Nanobody variants against a 7,8-dihydroneopterin aldolase

A tryptophan on a helix is the landmark of this site on 7,8-dihydroneopterin aldolase, a folate biosynthesis enzyme, here from Acidobacteriota. All structures and binding effects below were predicted by computer and are not experimental results.

Target sequence: MDQVFIHRLETYCIVGVNPWEREVQQKVCLDIVMDCSTREAAADDDMAKAVDYRAVAKAVLDLVTNSRFYLVEALAEAVAKLILEVQPRVQAVTVTVSKPGAVRFAQEVGVRIRREREKPQ

Starting nanobody: QVQLVESGGGLVQAGGSLRLSCAASERTFRIYIMGWFRQAPGKEREFVAAIHWDDGHTDYADSVKGRFTISRDNNKNTISLQMNSLKPEDTAVYYCAANVRDPNGYYYDWDDHWGQGTQVTVSS

Numbering is sequential along each chain, with no antibody scheme applied. At the start, binder Trp110 in CDR3 lay against the tryptophan, target Trp20, and joined binder Ile33 and Phe47 around target Val24. In CDR2, His52, Asp55 and His57 met target Tyr12, while His52, His57 and Asp59 hydrogen-bonded to target Gln25. Each variant was made from the running best and compared with it.

1. A50D+D109N came out behind the starting design in the prediction. Binder Ala50 in CDR2 had grazed target Val24, and Asp109 in CDR3 had grazed target Trp20. The variant had no reliable pose to inspect. A carboxylate beside a valine could be costly to shield from water, but the two mutations were not separated.

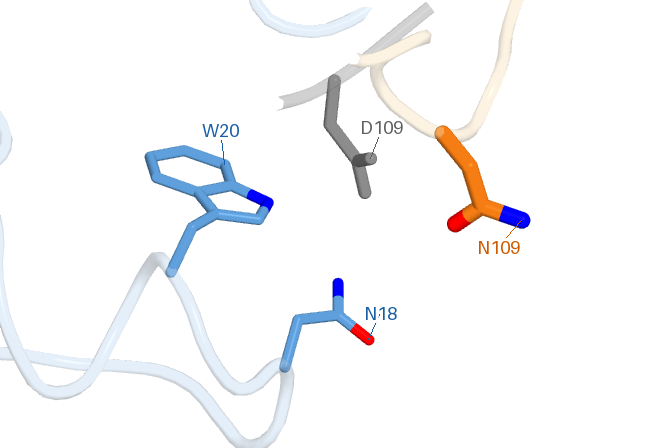
D109N, laid onto the earlier pose near target Asn18 and Trp20, with the old side chain gray, the new one orange and target residues blue. Each close-up shows one of several predicted models, with close polar atoms joined by dashes; the description keeps to bonds found in a majority of the models.

2. R101N+D112M, both in CDR3, came out ahead and became the running best. Neither old residue had held a steady contact. Asn101 now brushed target Arg104, and Met112 packed on target Trp20, as did binder Tyr32 and Ile33, while binder Trp110 left it. Methionine plausibly suits an indole face better than aspartate does, and losing an arginine may have eased the approach to Arg104. Either could have contributed.

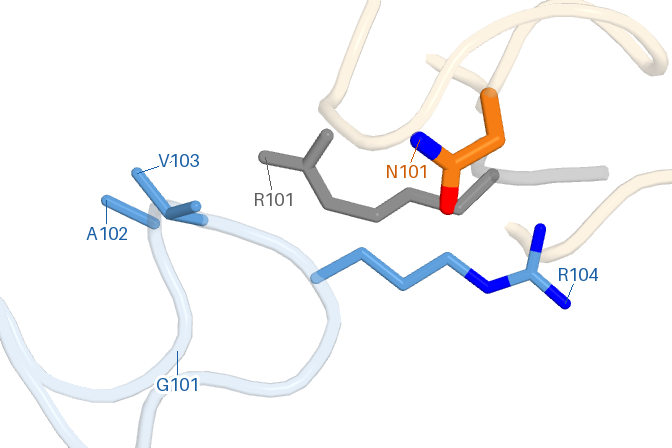
R101N beside target Gly101, Ala102, Val103 and Arg104.

3. With H52F+M112D, the prediction fell far behind. Binder His52 had packed on target Tyr12 and hydrogen-bonded to the backbone of target Gln25, and Met112 had covered target Trp20. No convincing pose remained. Phenylalanine cannot make that hydrogen bond, and aspartate put a charge back near the indole, so both sides of the interface may have suffered.

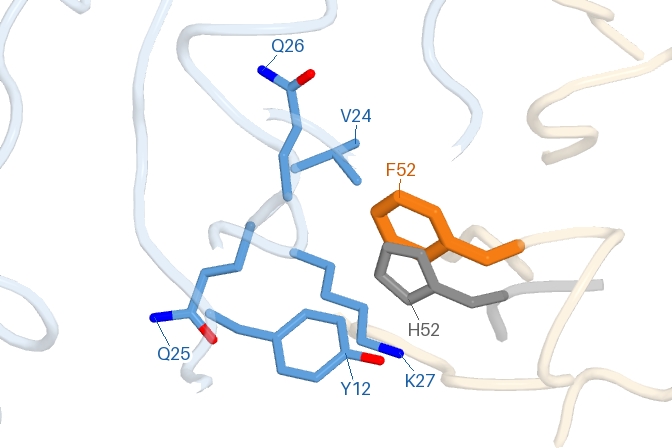
H52F among target Tyr12, Val24, Gln25, Gln26 and Lys27.

4. N99S finished about level and was not kept. At this CDR3 position, serine packed on target Trp20 as asparagine had, suggesting that either small polar residue fits. Binder Tyr106 and Tyr108 lost contacts with target Arg104, Phe105 and Ala102 at no evident net cost.

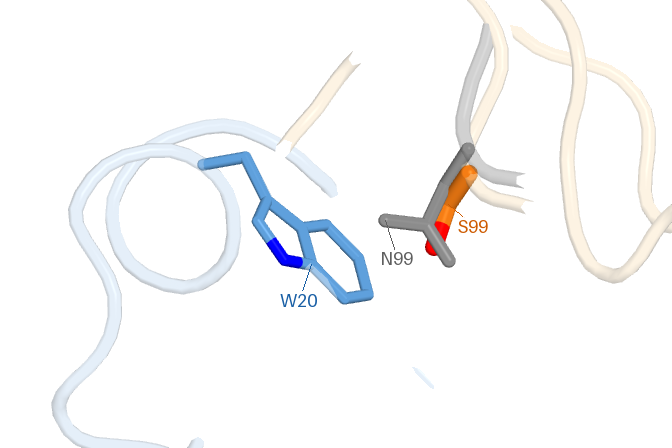
N99S next to target Trp20.

5. H57L+Y107E came out behind. Leucine preserved the packing of binder His57 on target Tyr12, but Glu107 in CDR3 did not replace the tyrosine's contact with target Val103. Binder Asp59 also slipped off target Gln25, and binder Tyr106 lost its backbone bond to target Arg104. Glutamate is a poor partner for a valine, though the leucine may share the blame.

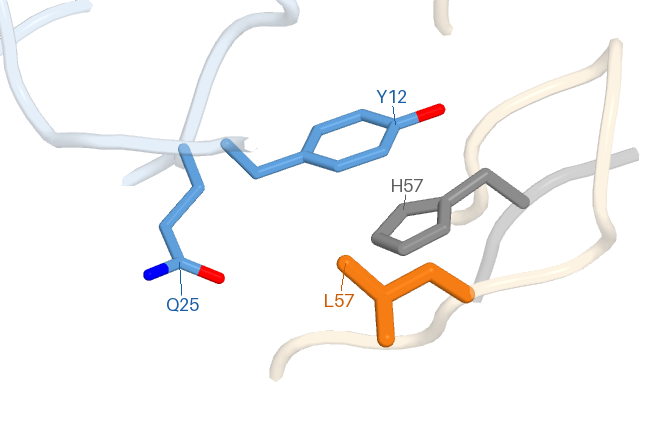
H57L with target Tyr12 and Gln25.

6. For D59A+N99Y, the prediction put the variant behind. Binder Ala59 no longer reached target Gln25. Tyr99 kept the contact with target Trp20 and extended to Val24, while binder Trp110 left target Asn18 for Ala102 and binder Tyr106 released target Arg104 and Phe105. The shortened side chain at 59, crowding by the new ring, or both could account for the result.

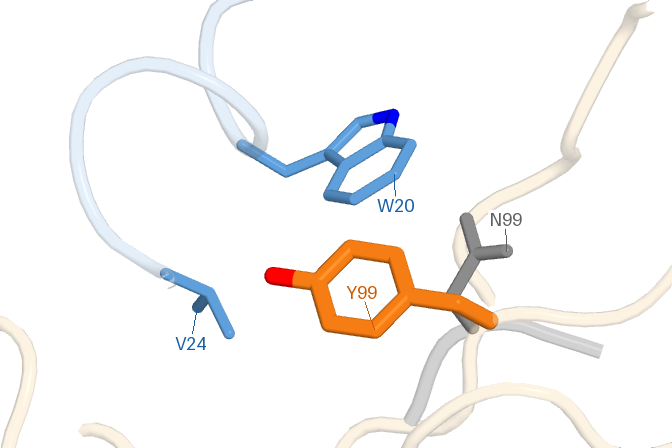
N99Y against target Trp20 and Val24.

7. H57L+D59H landed far behind. These CDR2 neighbours had packed on target Tyr12 and Gln25 respectively, and the variant could not be placed with confidence. Leu57 had allowed a pose in variant 5, which casts suspicion on histidine at 59 or on the combination.

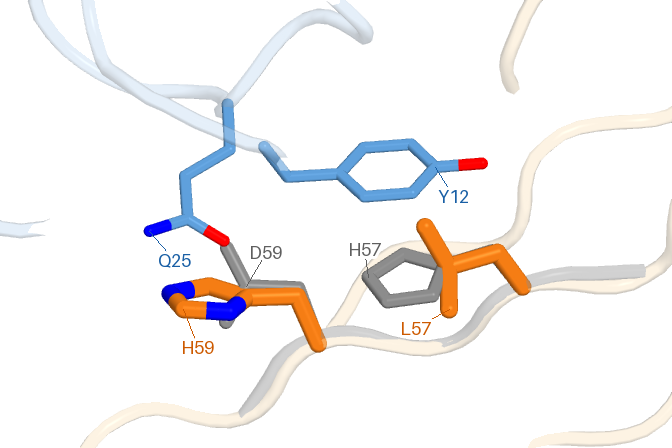
D59H and H57L, laid onto the earlier pose beside target Tyr12 and Gln25.

8. D59E came out roughly even, leaving the running best unchanged. Glutamate retained the binder's packing on target Gln25 and added a hydrogen bond to its backbone. Either acid seemed acceptable here, with the extra bond perhaps offset by the cost of ordering a longer side chain.

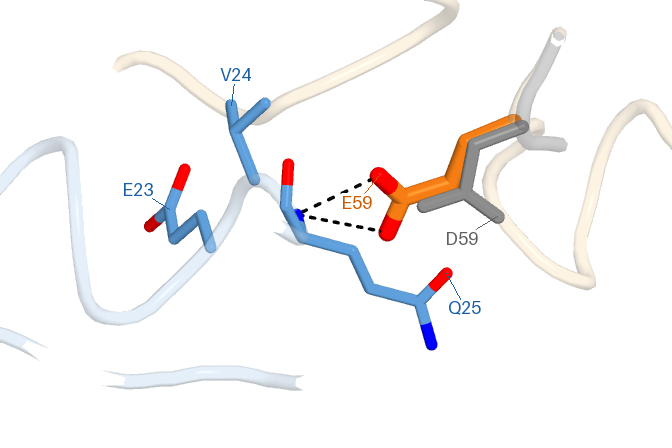
D59E near target Glu23, Val24 and Gln25.

9. H52N moved ahead in the prediction and was carried forward. Like histidine, binder Asn52 packed on target Tyr12 and hydrogen-bonded to the backbone of target Gln25. The gains were in CDR1, where Arg30 packed on target Gly101 and bonded to its backbone, and Tyr32 reached target Gln26. The smaller amide may have let the neighbouring loop settle closer.

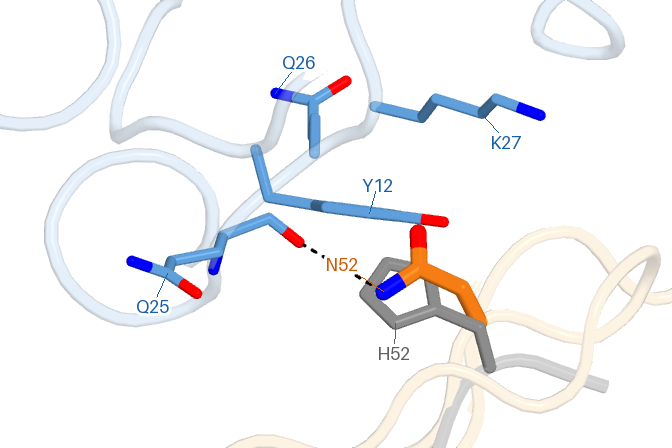
H52N with target Tyr12, Gln25, Gln26 and Lys27.

10. Y32F+P103A came out behind. Binder Tyr32 had packed on target Trp20, Gln26, Gly101 and Ala102, and hydrogen-bonded to Gln26, whereas phenylalanine only skimmed Gly101. Binder Asn52 lost its bond to target Gln25 as well. In CDR3, Ala103 kept the proline's backbone bond to target Arg104, so the visible damage pointed toward position 32.

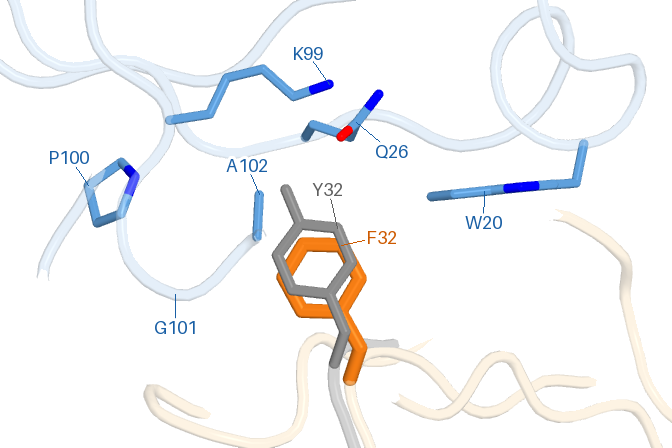
Y32F among target Trp20, Gln26, Gly101 and Ala102.

11. Y32F alone also finished behind. The binder's ring kept only its contact with target Trp20. Once again binder Arg30 came off target Gly101, and binder Asn52 lost its bond to target Gln25. New contacts from binder Tyr108 to target Trp20 and Glu21 did not compensate. Since only a hydroxyl had been removed, the bond to target Gln26 probably held the ring, and its neighbours, in place.

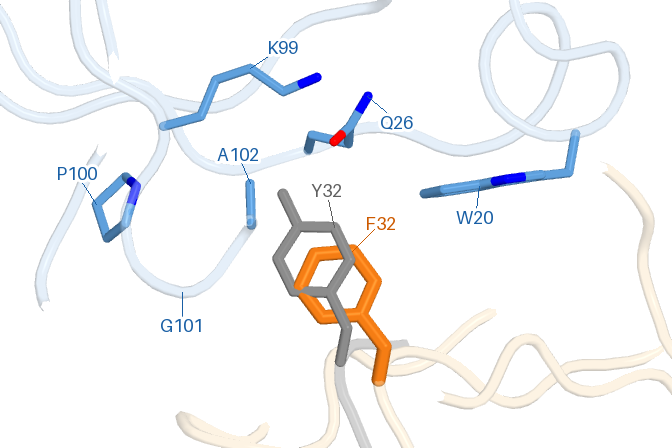
Y32F with target Trp20, Gln26, Lys99 and Pro100.

12. The prediction placed P103A+M112T behind. Binder Ala103 again kept the backbone bond to target Arg104, and Thr112 still touched target Trp20, while binder Trp110 shifted from target Asn18 to Ala102. Threonine may cover an indole less well than methionine, and alanine may loosen the loop, but the contacts did not decide between these explanations.

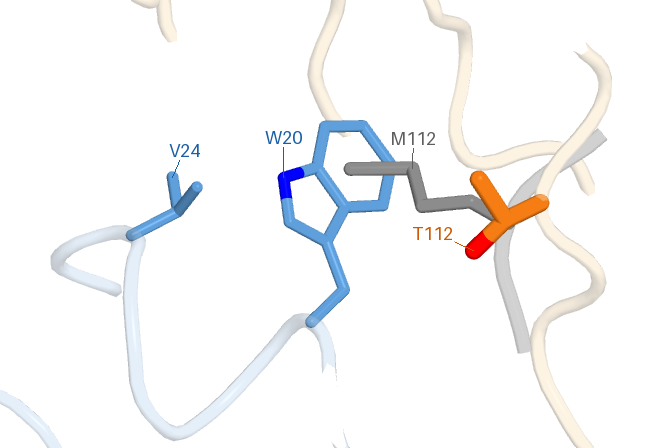
M112T beside target Trp20 and Val24.

13. Y107Q+Y108G came out ahead, giving a new running best. Neither CDR3 position had a steady target contact immediately before or after the change. However, binder Asn101 traded its packing on target Arg104 for a backbone-to-backbone hydrogen bond, and also packed on target Ala102 and bonded to its backbone. Binder Trp110 left target Asn18. The benefit was presumably indirect, with less bulk and a flexible glycine letting CDR3 lie along the target's loop.

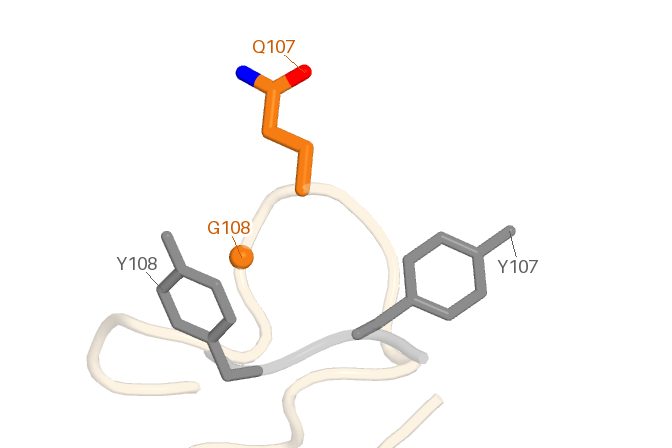
Y108G and Y107Q, with the old binder laid onto the new pose and no target residue near enough to draw.

14. N101R, a return to the original residue, fell behind. Arginine kept the binder's contacts with target Ala102 but lost the backbone pairing with target Arg104. Binder Asp102 lost its salt bridge to Arg104, and binder Pro103 came off target Val103. This isolated a preference for asparagine, probably because a long, positive side chain sits poorly beside the target's own arginine.

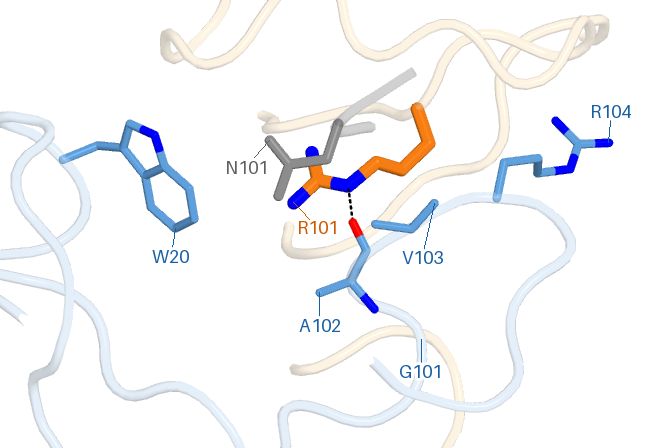
N101R near target Trp20, Ala102, Val103 and Arg104.

15. F29W+D59G came out far behind in the prediction. Binder Phe29 in CDR1 had been at the fringe of target Arg104, and Asp59 had rested on target Gln25. No trustworthy pose emerged. Every variant that removed the acid at 59 had done worse, but each carried a second mutation, and here the larger tryptophan could also have interfered.

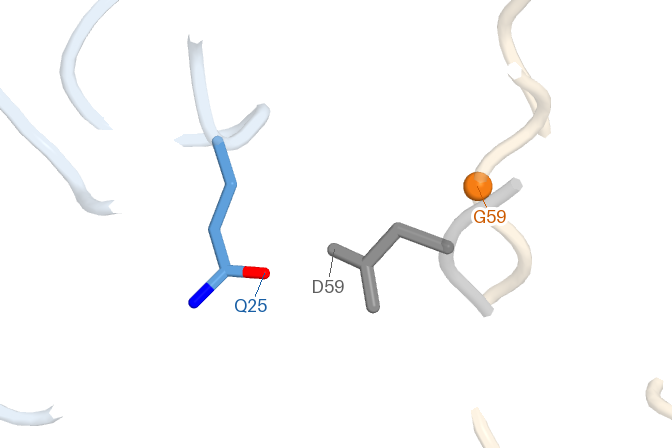
D59G opposite target Gln25.

16. R27K+N99Y ended up behind. Neither arginine nor lysine at CDR1 position 27 held a steady contact, and Tyr99 packed on target Trp20 as asparagine had. Binder Asn101 lost its hold on target Ala102, and binder Arg30 left target Arg104. Together with variant 6, this suggested that a large ring at 99 disturbs CDR3, although it was never tested alone.

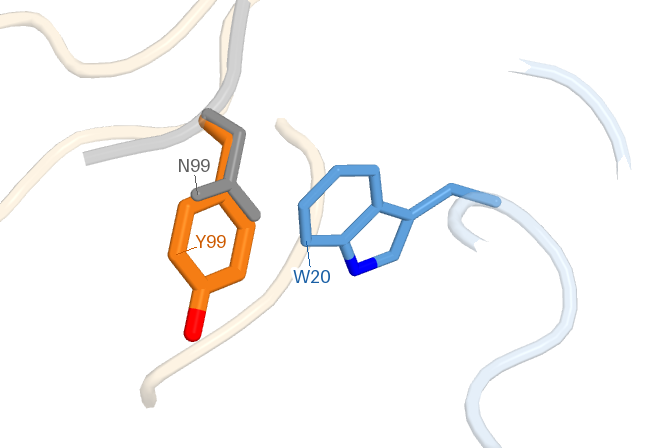
N99Y beside target Trp20.

17. Y32H left the design behind in the prediction. Binder His32 retained packing on target Ala102 but gave up target Trp20, Gly101 and Gln26, including the hydrogen bond. Phenylalanine had offered the ring without the polar tip, and histidine offered polarity with less reach. The position appeared to need both.

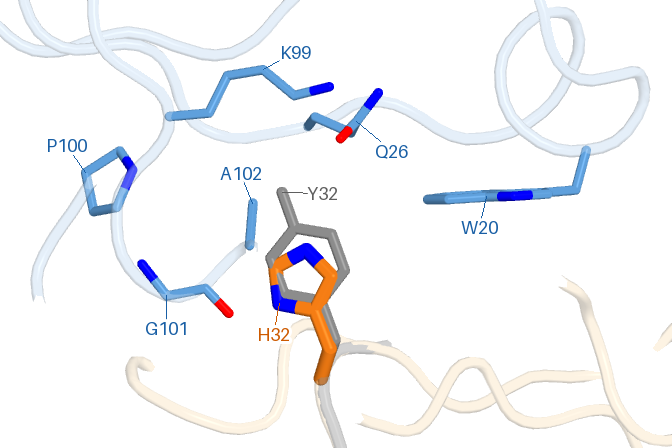
Y32H among target Trp20, Gln26, Gly101 and Ala102.

18. I33W came out about level and was not adopted. Tryptophan at this CDR1 position packed on target Trp20 and Val24, as isoleucine had, but the pose shifted. Binder Asn101 left target Ala102 and engaged target Arg104 differently, while binder Gly108 took over the backbone pairing with it. The added bulk seemed to be accommodated without net gain.

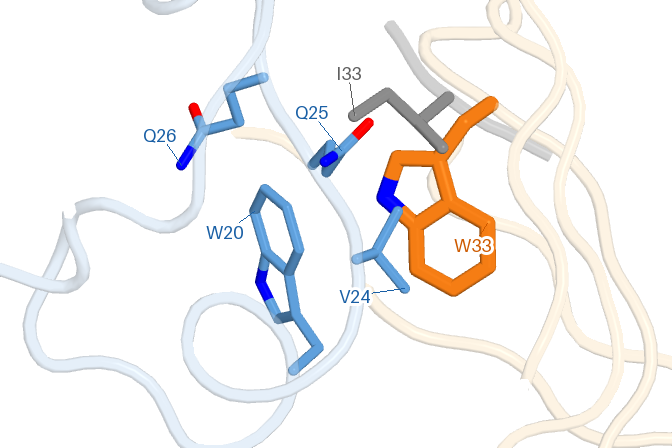
I33W with target Trp20, Val24, Gln25 and Gln26.

The best design overall was variant 13, carrying R101N+D112M, H52N and Y107Q+Y108G. It came out far ahead of the start in the prediction, with a moderately confident interface.

Final nanobody: QVQLVESGGGLVQAGGSLRLSCAASERTFRIYIMGWFRQAPGKEREFVAAINWDDGHTDYADSVKGRFTISRDNNKNTISLQMNSLKPEDTAVYYCAANVNDPNGYQGDWDMHWGQGTQVTVSS

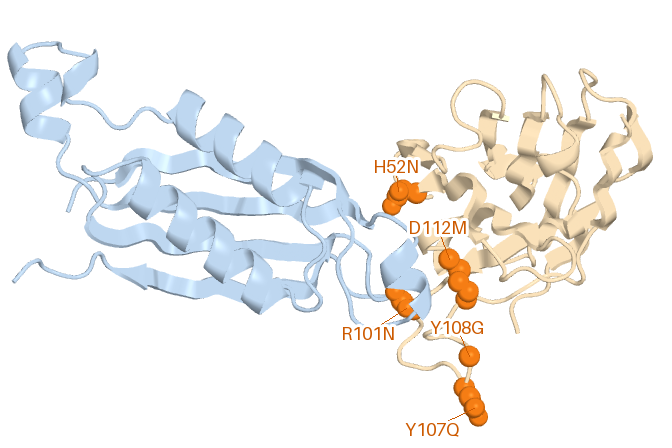
The final complex, with the target pale blue, the binder pale orange and side chains that differ from the start as orange spheres.

The predictions favored nonpolar cover for target Trp20 and Val24, supplied by binder Ile33, Phe47 and Met112, with a small polar residue at 99. Binder position 32 called for tyrosine, which spanned target Trp20, Gly101 and Ala102 while bonding to Gln26. Along target Tyr12, Gln25 and Lys27, the favored CDR2 had a compact Asn52, retained His57 and Asp55, the latter salt-bridged to Lys27, and accepted either acid at 59. The target loop from Ala102 to Phe105 was best met by binder Asn101 for backbone bonds, Asp102 for the charge of Arg104 and Pro103 for packing, with the tyrosines at 107 and 108 trimmed to glutamine and glycine.

The clearest things to avoid, on these predictions, were phenylalanine or histidine at 32 and arginine at 101. Aromatic bulk at 52 or 99, loss of the acid at 59 and replacement of Met112 also looked unfavorable, though only on the evidence of paired mutations.